# Binder variants against an MIP18 family-like domain-containing protein from Lactobacillales

Target sequence: MRDDIKLNVRAKAISDQLVDQLETVYDTEIGLDIYNLGLIYEINLDADGHCKIITTFTEIACGCMDTVPNDIINALTQIDGINKVSVEVVWTPKWEVTRISRIGRAELGIAVR

Starting binder sequence: SRDEREIRELLEEMFRLARENEASFVRPFPTPGGAIIIRYEGAAEHVAEEVERELDRLAERLREALRRMDRRQ

A model of the two together, with the target as the first chain:
Amino acid sequence: MRDDIKLNVRAKAISDQLVDQLETVYDTEIGLDIYNLGLIYEINLDADGHCKIITTFTEIACGCMDTVPNDIINALTQIDGINKVSVEVVWTPKWEVTRISRIGRAELGIAVR
Amino acid sequence: SRDEREIRELLEEMFRLARENEASFVRPFPTPGGAIIIRYEGAAEHVAEEVERELDRLAERLREALRRMDRRQ
């Protein structure tokens, strides 16, 4: 799991499964998955199987609101132990292009820093 | 699409209204598998009721637009 994603203990215990599922969710306008795009800020899993994920978009107004958040919900509910997902969309802190992973930058053909 | 454009326009209007009033808001959008929660942070400690009512109206229109998108999928 990326160092810039905040996890509680329960989420940390399943971090490989979280990454695998989040890498299936794409911002189709950019052509990169939301994990490598750096859109995920926090993931918290409670004892009842309710997963709360805090995410952002690259722009304030994205017409993909029911696409990406619903894709997150559908992907994470496939994990044993997750039965309900809340996707909280924020714009603070502001997303910056520096949050795109090295793999993501290579995939998009932009300079690695 | 037309629905994606409408969602974008409603979000832009909500954020423009919030920015103009330095208003924080949080609005939930229930889904079958959970919820989508939109949170915006502004500097104002208190928000006029007129602004809250306008945000509520915009959020309801956004809920309807999101429901239409869900039905198409």
């Amino acid at each position: 799991m990326r160092d810039d994603i905040k996890l509680n203990v329960r989420a940390k215990a399943i971090s490989d499964q979280l990454v695998d599922q989040l890498e299936t969710v794409y911002d189709t306008e950019i052509g990169l998955d939301i994990y490598n795009l750096g859109l995920i800020y926090e993931i918290n899993l409670d004892a009842d199987g309710h997963c709360k994920i805090i995410t952002t978009f690259t722009e304030i107004a994205c017409g993909c609101m029911d696409t990406v958040p619903n894709d997150i919900i559908n992907a994470l509910t496939q994990i044993d132990g997750i039965n309900k997902v809340s996707v909280e969309v924020v714009w603070t802190p502001k997303w910056e292009v520096t949050r795109i992973s090295r793999i993501g930058r290579a995939e998009l053909g932009i300079a690695v820093r | 699409s037309r629905d994606e454009r409408e969602i974008r326009e409603l979000l832009e209007e909500m954020f423009r209204l919030a920015r103009e009033n330095e208003a924080s808001f949080v609005r939930p959008f229930p889904t079958p598998g959970g919820a989508i929660i939109i949170r915006y942070e502004g500097a104002a400690e208190h928000v006029a009721e007129e602004v809250e009512r306008e945000l509520d109206r915009l959020a309801e229109r956004l809920r309807e637009a999101l429901r239409r998108m869900d039905r198409r999928q």

All structures and binding effects described here are inferred by computation, not measured.

## Arg39Leu

What happens when leucine replaces Arg39 in the binder's second strand?

Prediction: With Arg39Leu, the modelled interface deteriorates sharply. Arg39 forms a salt bridge with target Glu88, rests against Val90 and makes a backbone hydrogen bond with Val89. The variant cannot be placed reliably on the target, plausibly because leucine cannot supply the charge pairing.

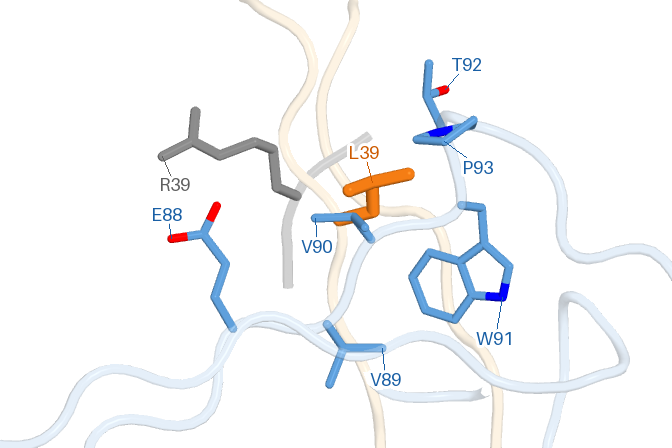
Arg39Leu is overlaid on the starting pose near target Glu88, Val89 and Val90, with the old side chain gray, the new one orange and target residues blue. These views use one predicted model apiece and draw its polar contacts as dashes; the text follows the consensus of the predictions, so the two can differ.

## Phe15Trp + Glu41Gln

How does the starting binder respond to a larger ring in its first helix and a neutralized loop residue?

Prediction: The modelled interface deteriorates with Phe15Trp + Glu41Gln. Tryptophan meets target Ile60 and Trp91 as phenylalanine does, and binder residue 41 only grazes target Thr92 either way. Binder Ile38 gains contact with target Val89. These contacts do not explain the decline.

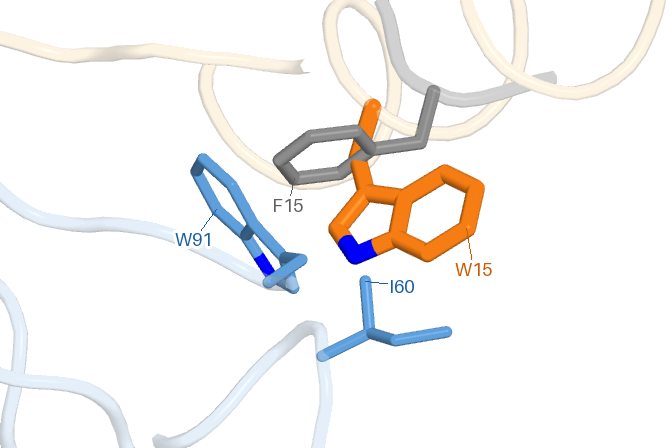
Phe15Trp is shown beside target Ile60 and Trp91.

## Glu12Ser

Does it matter if Glu12, in the binder's first helix, becomes a small neutral residue?

Prediction: Glu12Ser leaves the modelled interface essentially unchanged. Glutamate lies against target Ala61, which serine scarcely reaches, while binder Arg8 picks up contact with target Gly63. The glutamate appears dispensable, but the starting design is retained.

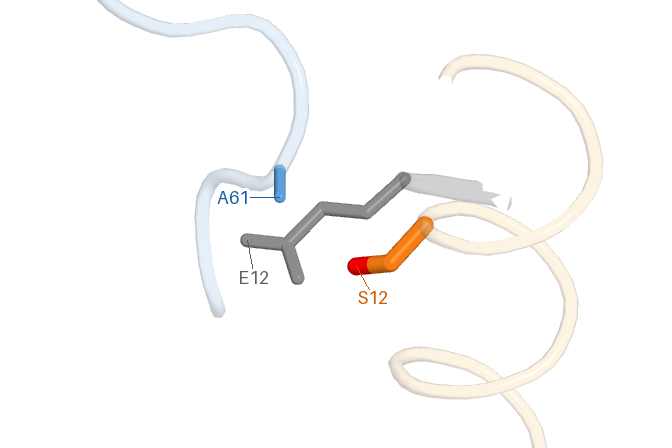
Glu12Ser appears next to target Ala61.

## Glu4Asn + Phe15Tyr

What follows from removing a negative charge and adding a ring hydroxyl in the binder's first helix?

Prediction: Glu4Asn + Phe15Tyr greatly improves the modelled interface, and both substitutions are carried forward. Glu4 only brushes target Gly63, whereas Asn4 settles against target Asp66. Tyr15 keeps the ring's contacts with target Ile60 and Trp91, adds Met65 and hydrogen-bonds to Trp91.

Elsewhere, binder Arg8 gains contact with target Gly63 and a salt bridge with Asp66, and binder Ile38 switches from target Trp91 to Val89. Binder Arg39 and Met69 lose packing against target Glu88 and Asp66, respectively. The new hydrogen bond may help, though this comparison cannot divide the credit.

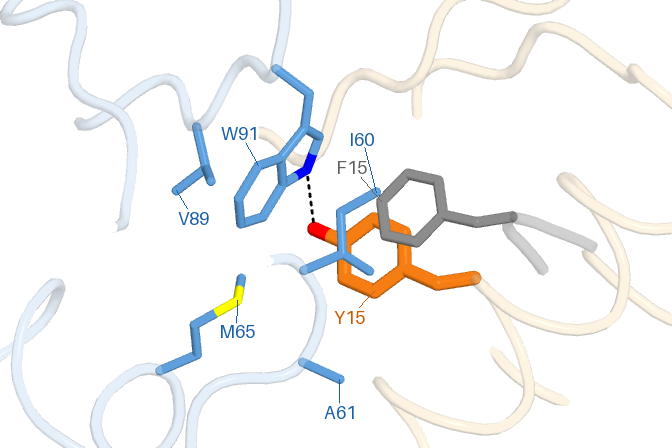
Phe15Tyr is shown among target Ile60, Met65 and Trp91.

## Tyr15Met + Arg39Met

What is the effect of methionine at both binder positions 15 and 39?

Prediction: Tyr15Met + Arg39Met causes a large deterioration of the modelled interface relative to the best design so far. No dependable binding arrangement emerges. Methionine offers neither the hydroxyl for target Trp91 nor the charge for Glu88, so either loss could be responsible.

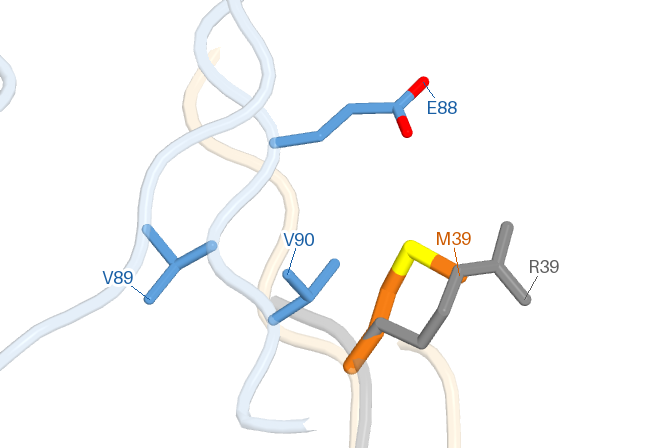
Arg39Met is shown with target Glu88, Val89 and Val90.

## Tyr15Phe

What if binder position 15 returns to phenylalanine while Asn4 stays?

Prediction: The modelled interface deteriorates markedly with Tyr15Phe. The ring still meets target Trp91, but loses the hydrogen bond and the packing with Ile60 and Met65. Since only a hydroxyl is removed, that group probably helps hold the ring in this hydrophobic patch.

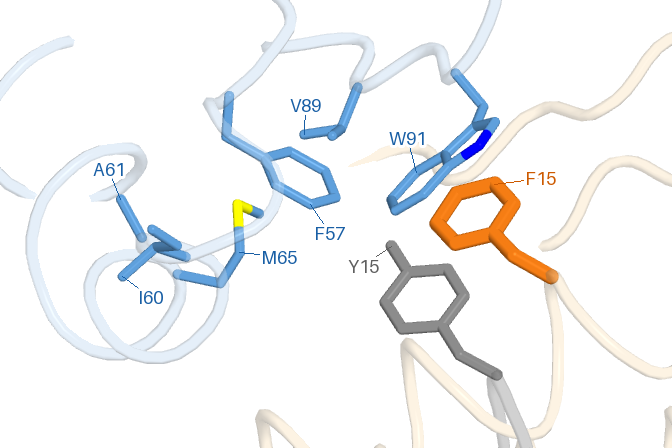
Tyr15Phe appears among target Ile60, Met65 and Trp91.

## Ile36Gln

How does a polar amide fare at position 36 of the binder's second strand?

Prediction: Ile36Gln makes the modelled interface deteriorate severely. Isoleucine sits against target Pro69, whereas the variant's placement is uncertain. Glutamine is probably a poor partner for the nonpolar proline ring, because shielding an amide from water is costly without replacement hydrogen bonds.

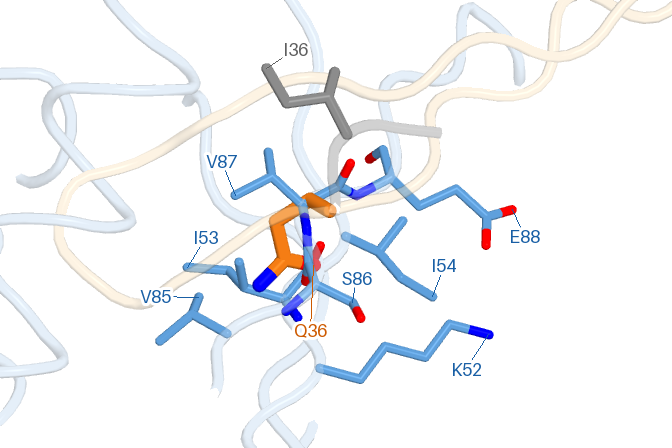
Ile36Gln is overlaid on the earlier design's pose near target Val85, Ser86 and Val87.

## Ile37Leu

Does moving a side-chain branch matter at binder strand position 37?

Prediction: Under Ile37Leu, the modelled interface deteriorates greatly. Ile37 lies against target Glu88 and makes backbone hydrogen bonds with Val87 and Val89; with leucine, no reliable complex is predicted. Isoleucine branches at its beta carbon, which favors extended strands, so leucine may support this pairing less well despite its equal size.

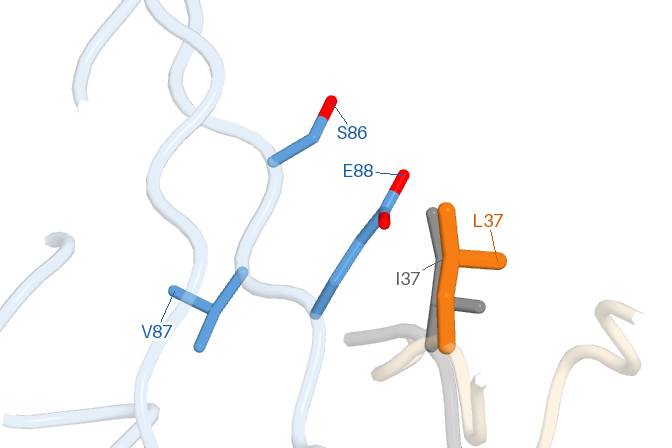
Ile37Leu is shown alongside target Ser86, Val87 and Glu88.

## Ile38Val

What does trimming one carbon from the binder's strand residue Ile38 do?

Prediction: A large deterioration of the modelled interface follows Ile38Val. Isoleucine presses against target Val89, but valine hardly reaches it. Both residues suit strands, so the likelier cause is a gap in the hydrophobic packing.

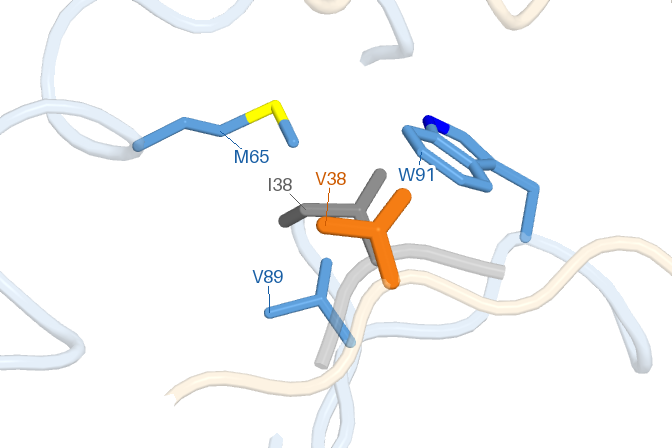
Ile38Val appears with target Met65, Val89 and Trp91.

## Gly33Ser

What happens when the binder's loop residue Gly33 acquires a small side chain?

Prediction: The modelled interface holds roughly steady with Gly33Ser, which is not carried forward. The backbone hydrogen bond to target Val85 persists, and binder Arg39 regains packing against target Glu88. This backbone contact apparently does not require glycine.

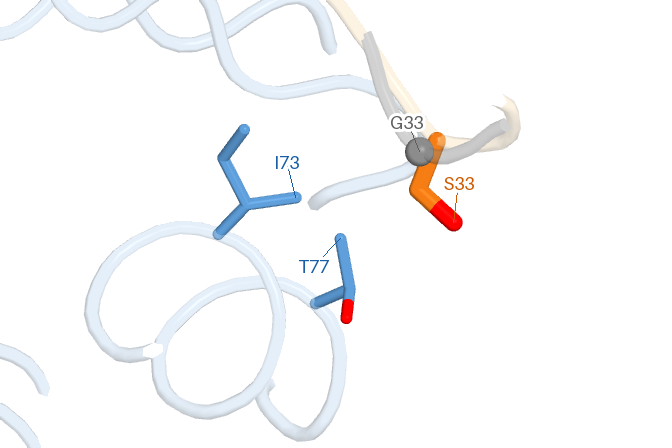
Gly33Ser is shown near target Ile73 and Thr77.

## Asn4Arg + Ala35Leu

How do longer side chains in the binder's first helix and second strand affect the fit?

Prediction: Asn4Arg + Ala35Leu makes little difference to the modelled interface, and neither is kept. Arg4 retains contact with target Asp66, adds a salt bridge to it and reaches Thr67. Leu35 preserves the backbone hydrogen bonds to target Val85 and Val87 while adding contact with Ser86. Extra contacts need not produce a net gain.

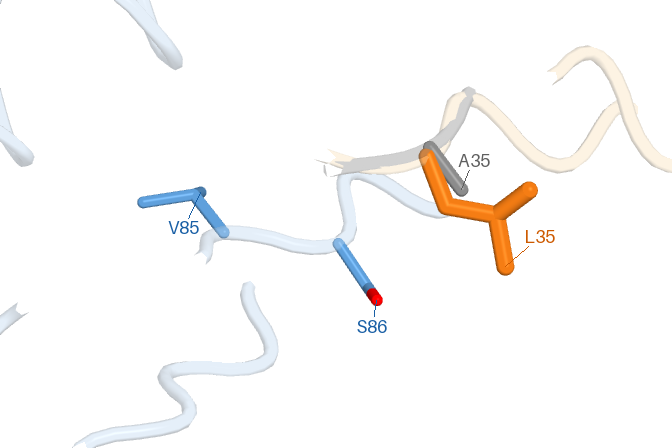
Ala35Leu is shown beside target Val85 and Ser86.

## Ile36Val

What if binder strand position 36 stays hydrophobic but becomes smaller?

Prediction: With Ile36Val, the modelled interface deteriorates. Both residues rest against target Pro69, so the contacts offer no clear explanation. Valine may fill the space less completely, while its nonpolar character could explain why it costs less than glutamine.

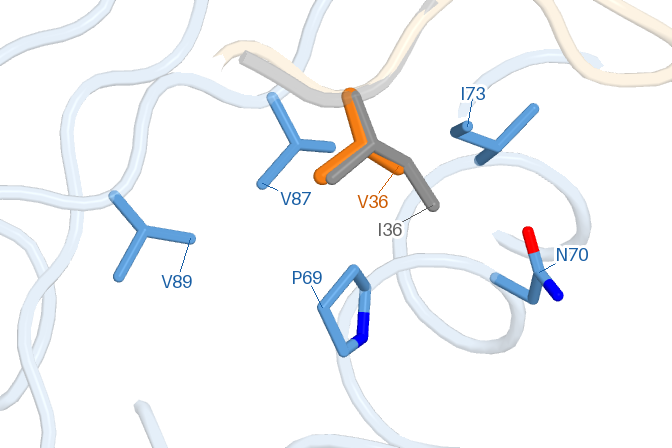
Ile36Val appears among target Pro69, Ile73 and Val87.

## Asn4His + Ile37Lys

What comes of pairing histidine in the binder's first helix with lysine in its second strand?

Prediction: The modelled interface deteriorates steeply with Asn4His + Ile37Lys. Beforehand, Asn4 contacts target Asp66 and Ile37 pairs with the target strand beside Glu88; afterward, the binder has no trustworthy placement. Losing beta branching would fit the Ile37Leu result, although histidine's contribution is unresolved.

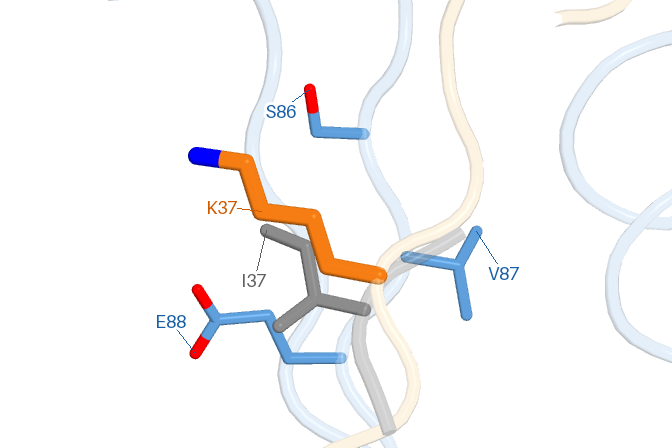
Ile37Lys is shown with target Ser86, Val87 and Glu88.

## Tyr15Met + Ile36Tyr

How does the binder fare with tyrosine removed from helix position 15 and introduced at strand position 36?

Prediction: Tyr15Met + Ile36Tyr brings a severe deterioration of the modelled interface, with no convincing docked arrangement. Methionine lacks the hydroxyl that bonds to target Trp91, and a bulky ring may fit poorly where isoleucine meets target Pro69. Either or both could be at fault.

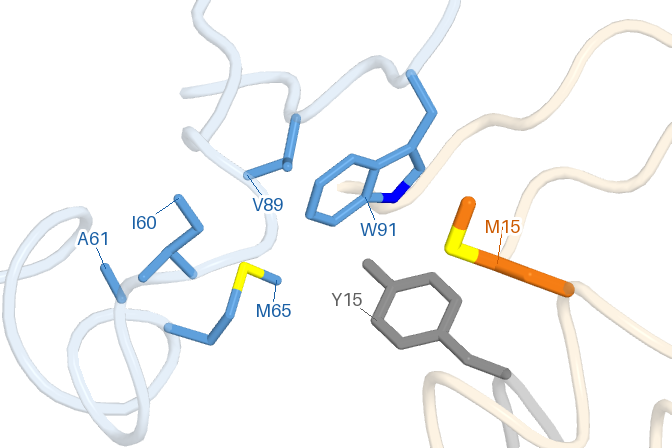
Tyr15Met appears near target Ile60, Met65 and Trp91.

## Leu66Tyr

What does an aromatic residue do at position 66 in the binder's second helix?

Prediction: The modelled interface improves with Leu66Tyr, which is carried forward. In the preceding best design, Leu66 has no persistent target contact, whereas tyrosine lightly touches target Met65, Asp66 and Asn70. Binder Tyr15 also gains contact with target Ala61. A ring with a polar tip may suit this mixed surface, though such faint contacts make the explanation tentative.

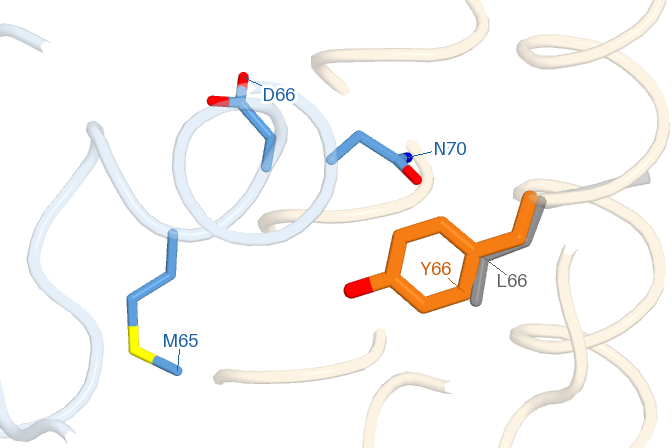
Leu66Tyr is shown beside target Met65, Asp66 and Asn70.

## Thr31Val + Pro32Arg

What results from changing two adjacent residues in a binder loop?

Prediction: Thr31Val + Pro32Arg improves the modelled interface, and both join the best design so far. Valine, like threonine, skims target Asn70 and Ile73. Arginine brushes target Ile73, where proline has no lasting contact. These small differences hardly explain the gain; altered loop flexibility is possible, and neither substitution is tested alone.

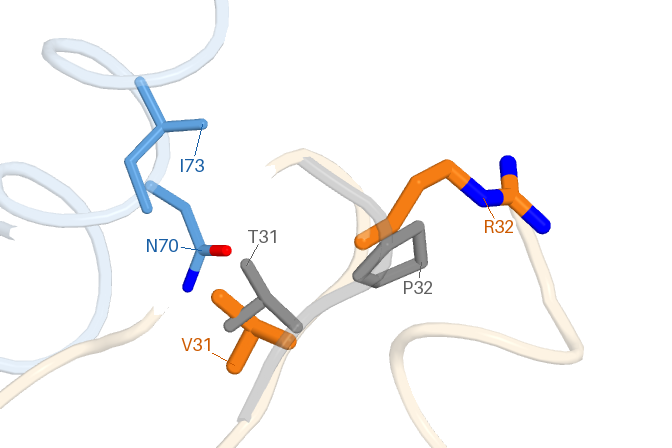
Thr31Val + Pro32Arg is shown with target Asn70 and Ile73.

## Ile36Glu

How is a negative charge received at binder strand position 36?

Prediction: With Ile36Glu, the modelled interface deteriorates dramatically. The isoleucine that lies against target Pro69 is gone, and the binder cannot be positioned with confidence. As with glutamine, a polar group probably conflicts with this nonpolar site.

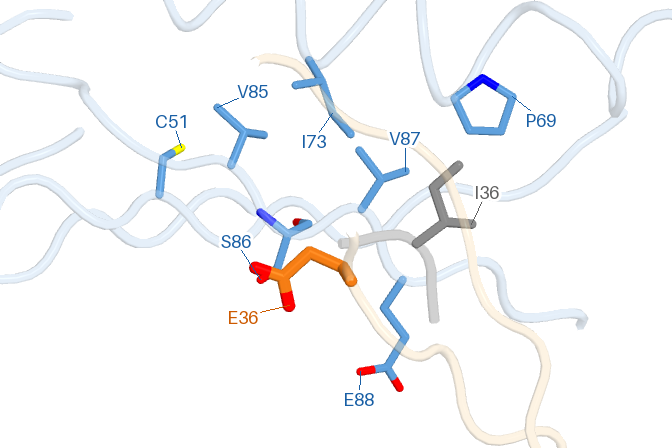
Ile36Glu is overlaid on the earlier design's pose near target Pro69, Ile73 and Val87.

## Arg39Val + Met69Lys

What happens when the binder loses a positive charge in its second strand and gains one in its second helix?

Prediction: The modelled interface deteriorates greatly under Arg39Val + Met69Lys. Arg39 forms a salt bridge with target Glu88, whereas Met69 only grazes target Asp66 and Asn70. The variant's binding geometry is uncertain. Loss of the salt bridge fits the other Arg39 replacements, but lysine may contribute too.

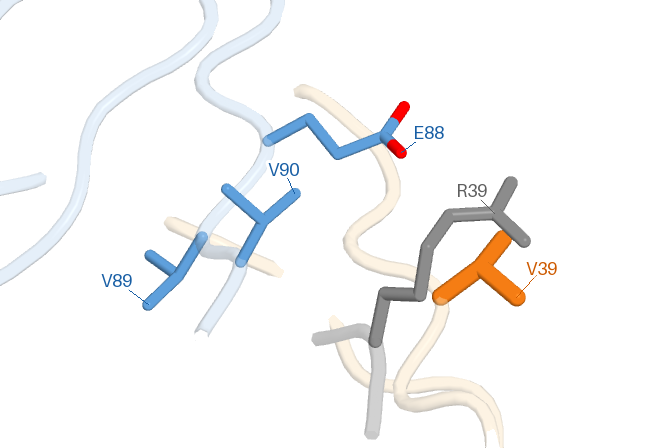
Arg39Val is overlaid on the earlier design's pose beside target Glu88, Val89 and Val90.

## Glu4Asn + Phe15Tyr + Thr31Val + Pro32Arg + Leu66Tyr

The best design overall carries these five substitutions, and its modelled interface is greatly improved over the start and confidently predicted.

Final binder sequence: SRDNREIRELLEEMYRLARENEASFVRPFPVRGGAIIIRYEGAAEHVAEEVERELDRLAERLREAYRRMDRRQ

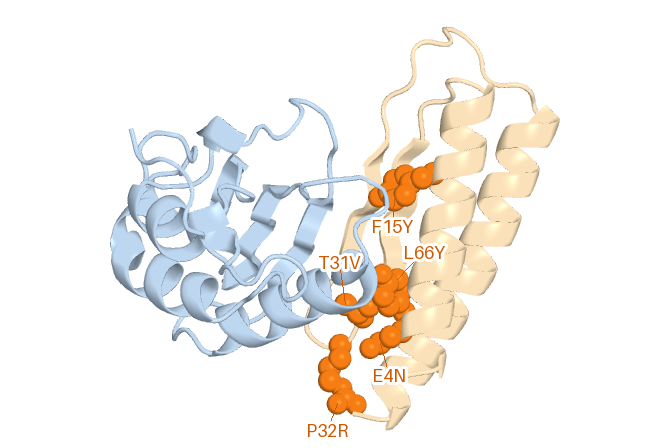
The whole final complex shows the target in pale blue, the binder in pale orange and side chains that differ from the start as orange spheres.

## What the predictions favor

The predictions favor a binder that pairs its backbone with target Val85, Val87 and Val89 through positions 33, 35, 37 and 39. Along this stretch, isoleucine is preferred at 36 against target Pro69, at 37 beside target Glu88, and at 38 against target Val89. Binder Arg39 supplies the positive charge for target Glu88.

In the first helix, they favor Tyr15, whose ring meets target Ile60, Met65 and Trp91 and whose hydroxyl can bond to Trp91. Binder Leu11 also covers target Met65, while binder Asn4, Ile7 and Arg8 lie against target Asp66. At the periphery, binder Tyr66 and the Val31 and Arg32 pair are favored, and positions 4, 12, 33 and 35 tolerate some variation.

The predictions argue against removing the binder's Tyr15 hydroxyl, making position 36 polar, shortening 36 or 38, giving up beta branching at 37, or replacing Arg39 with a hydrophobic residue.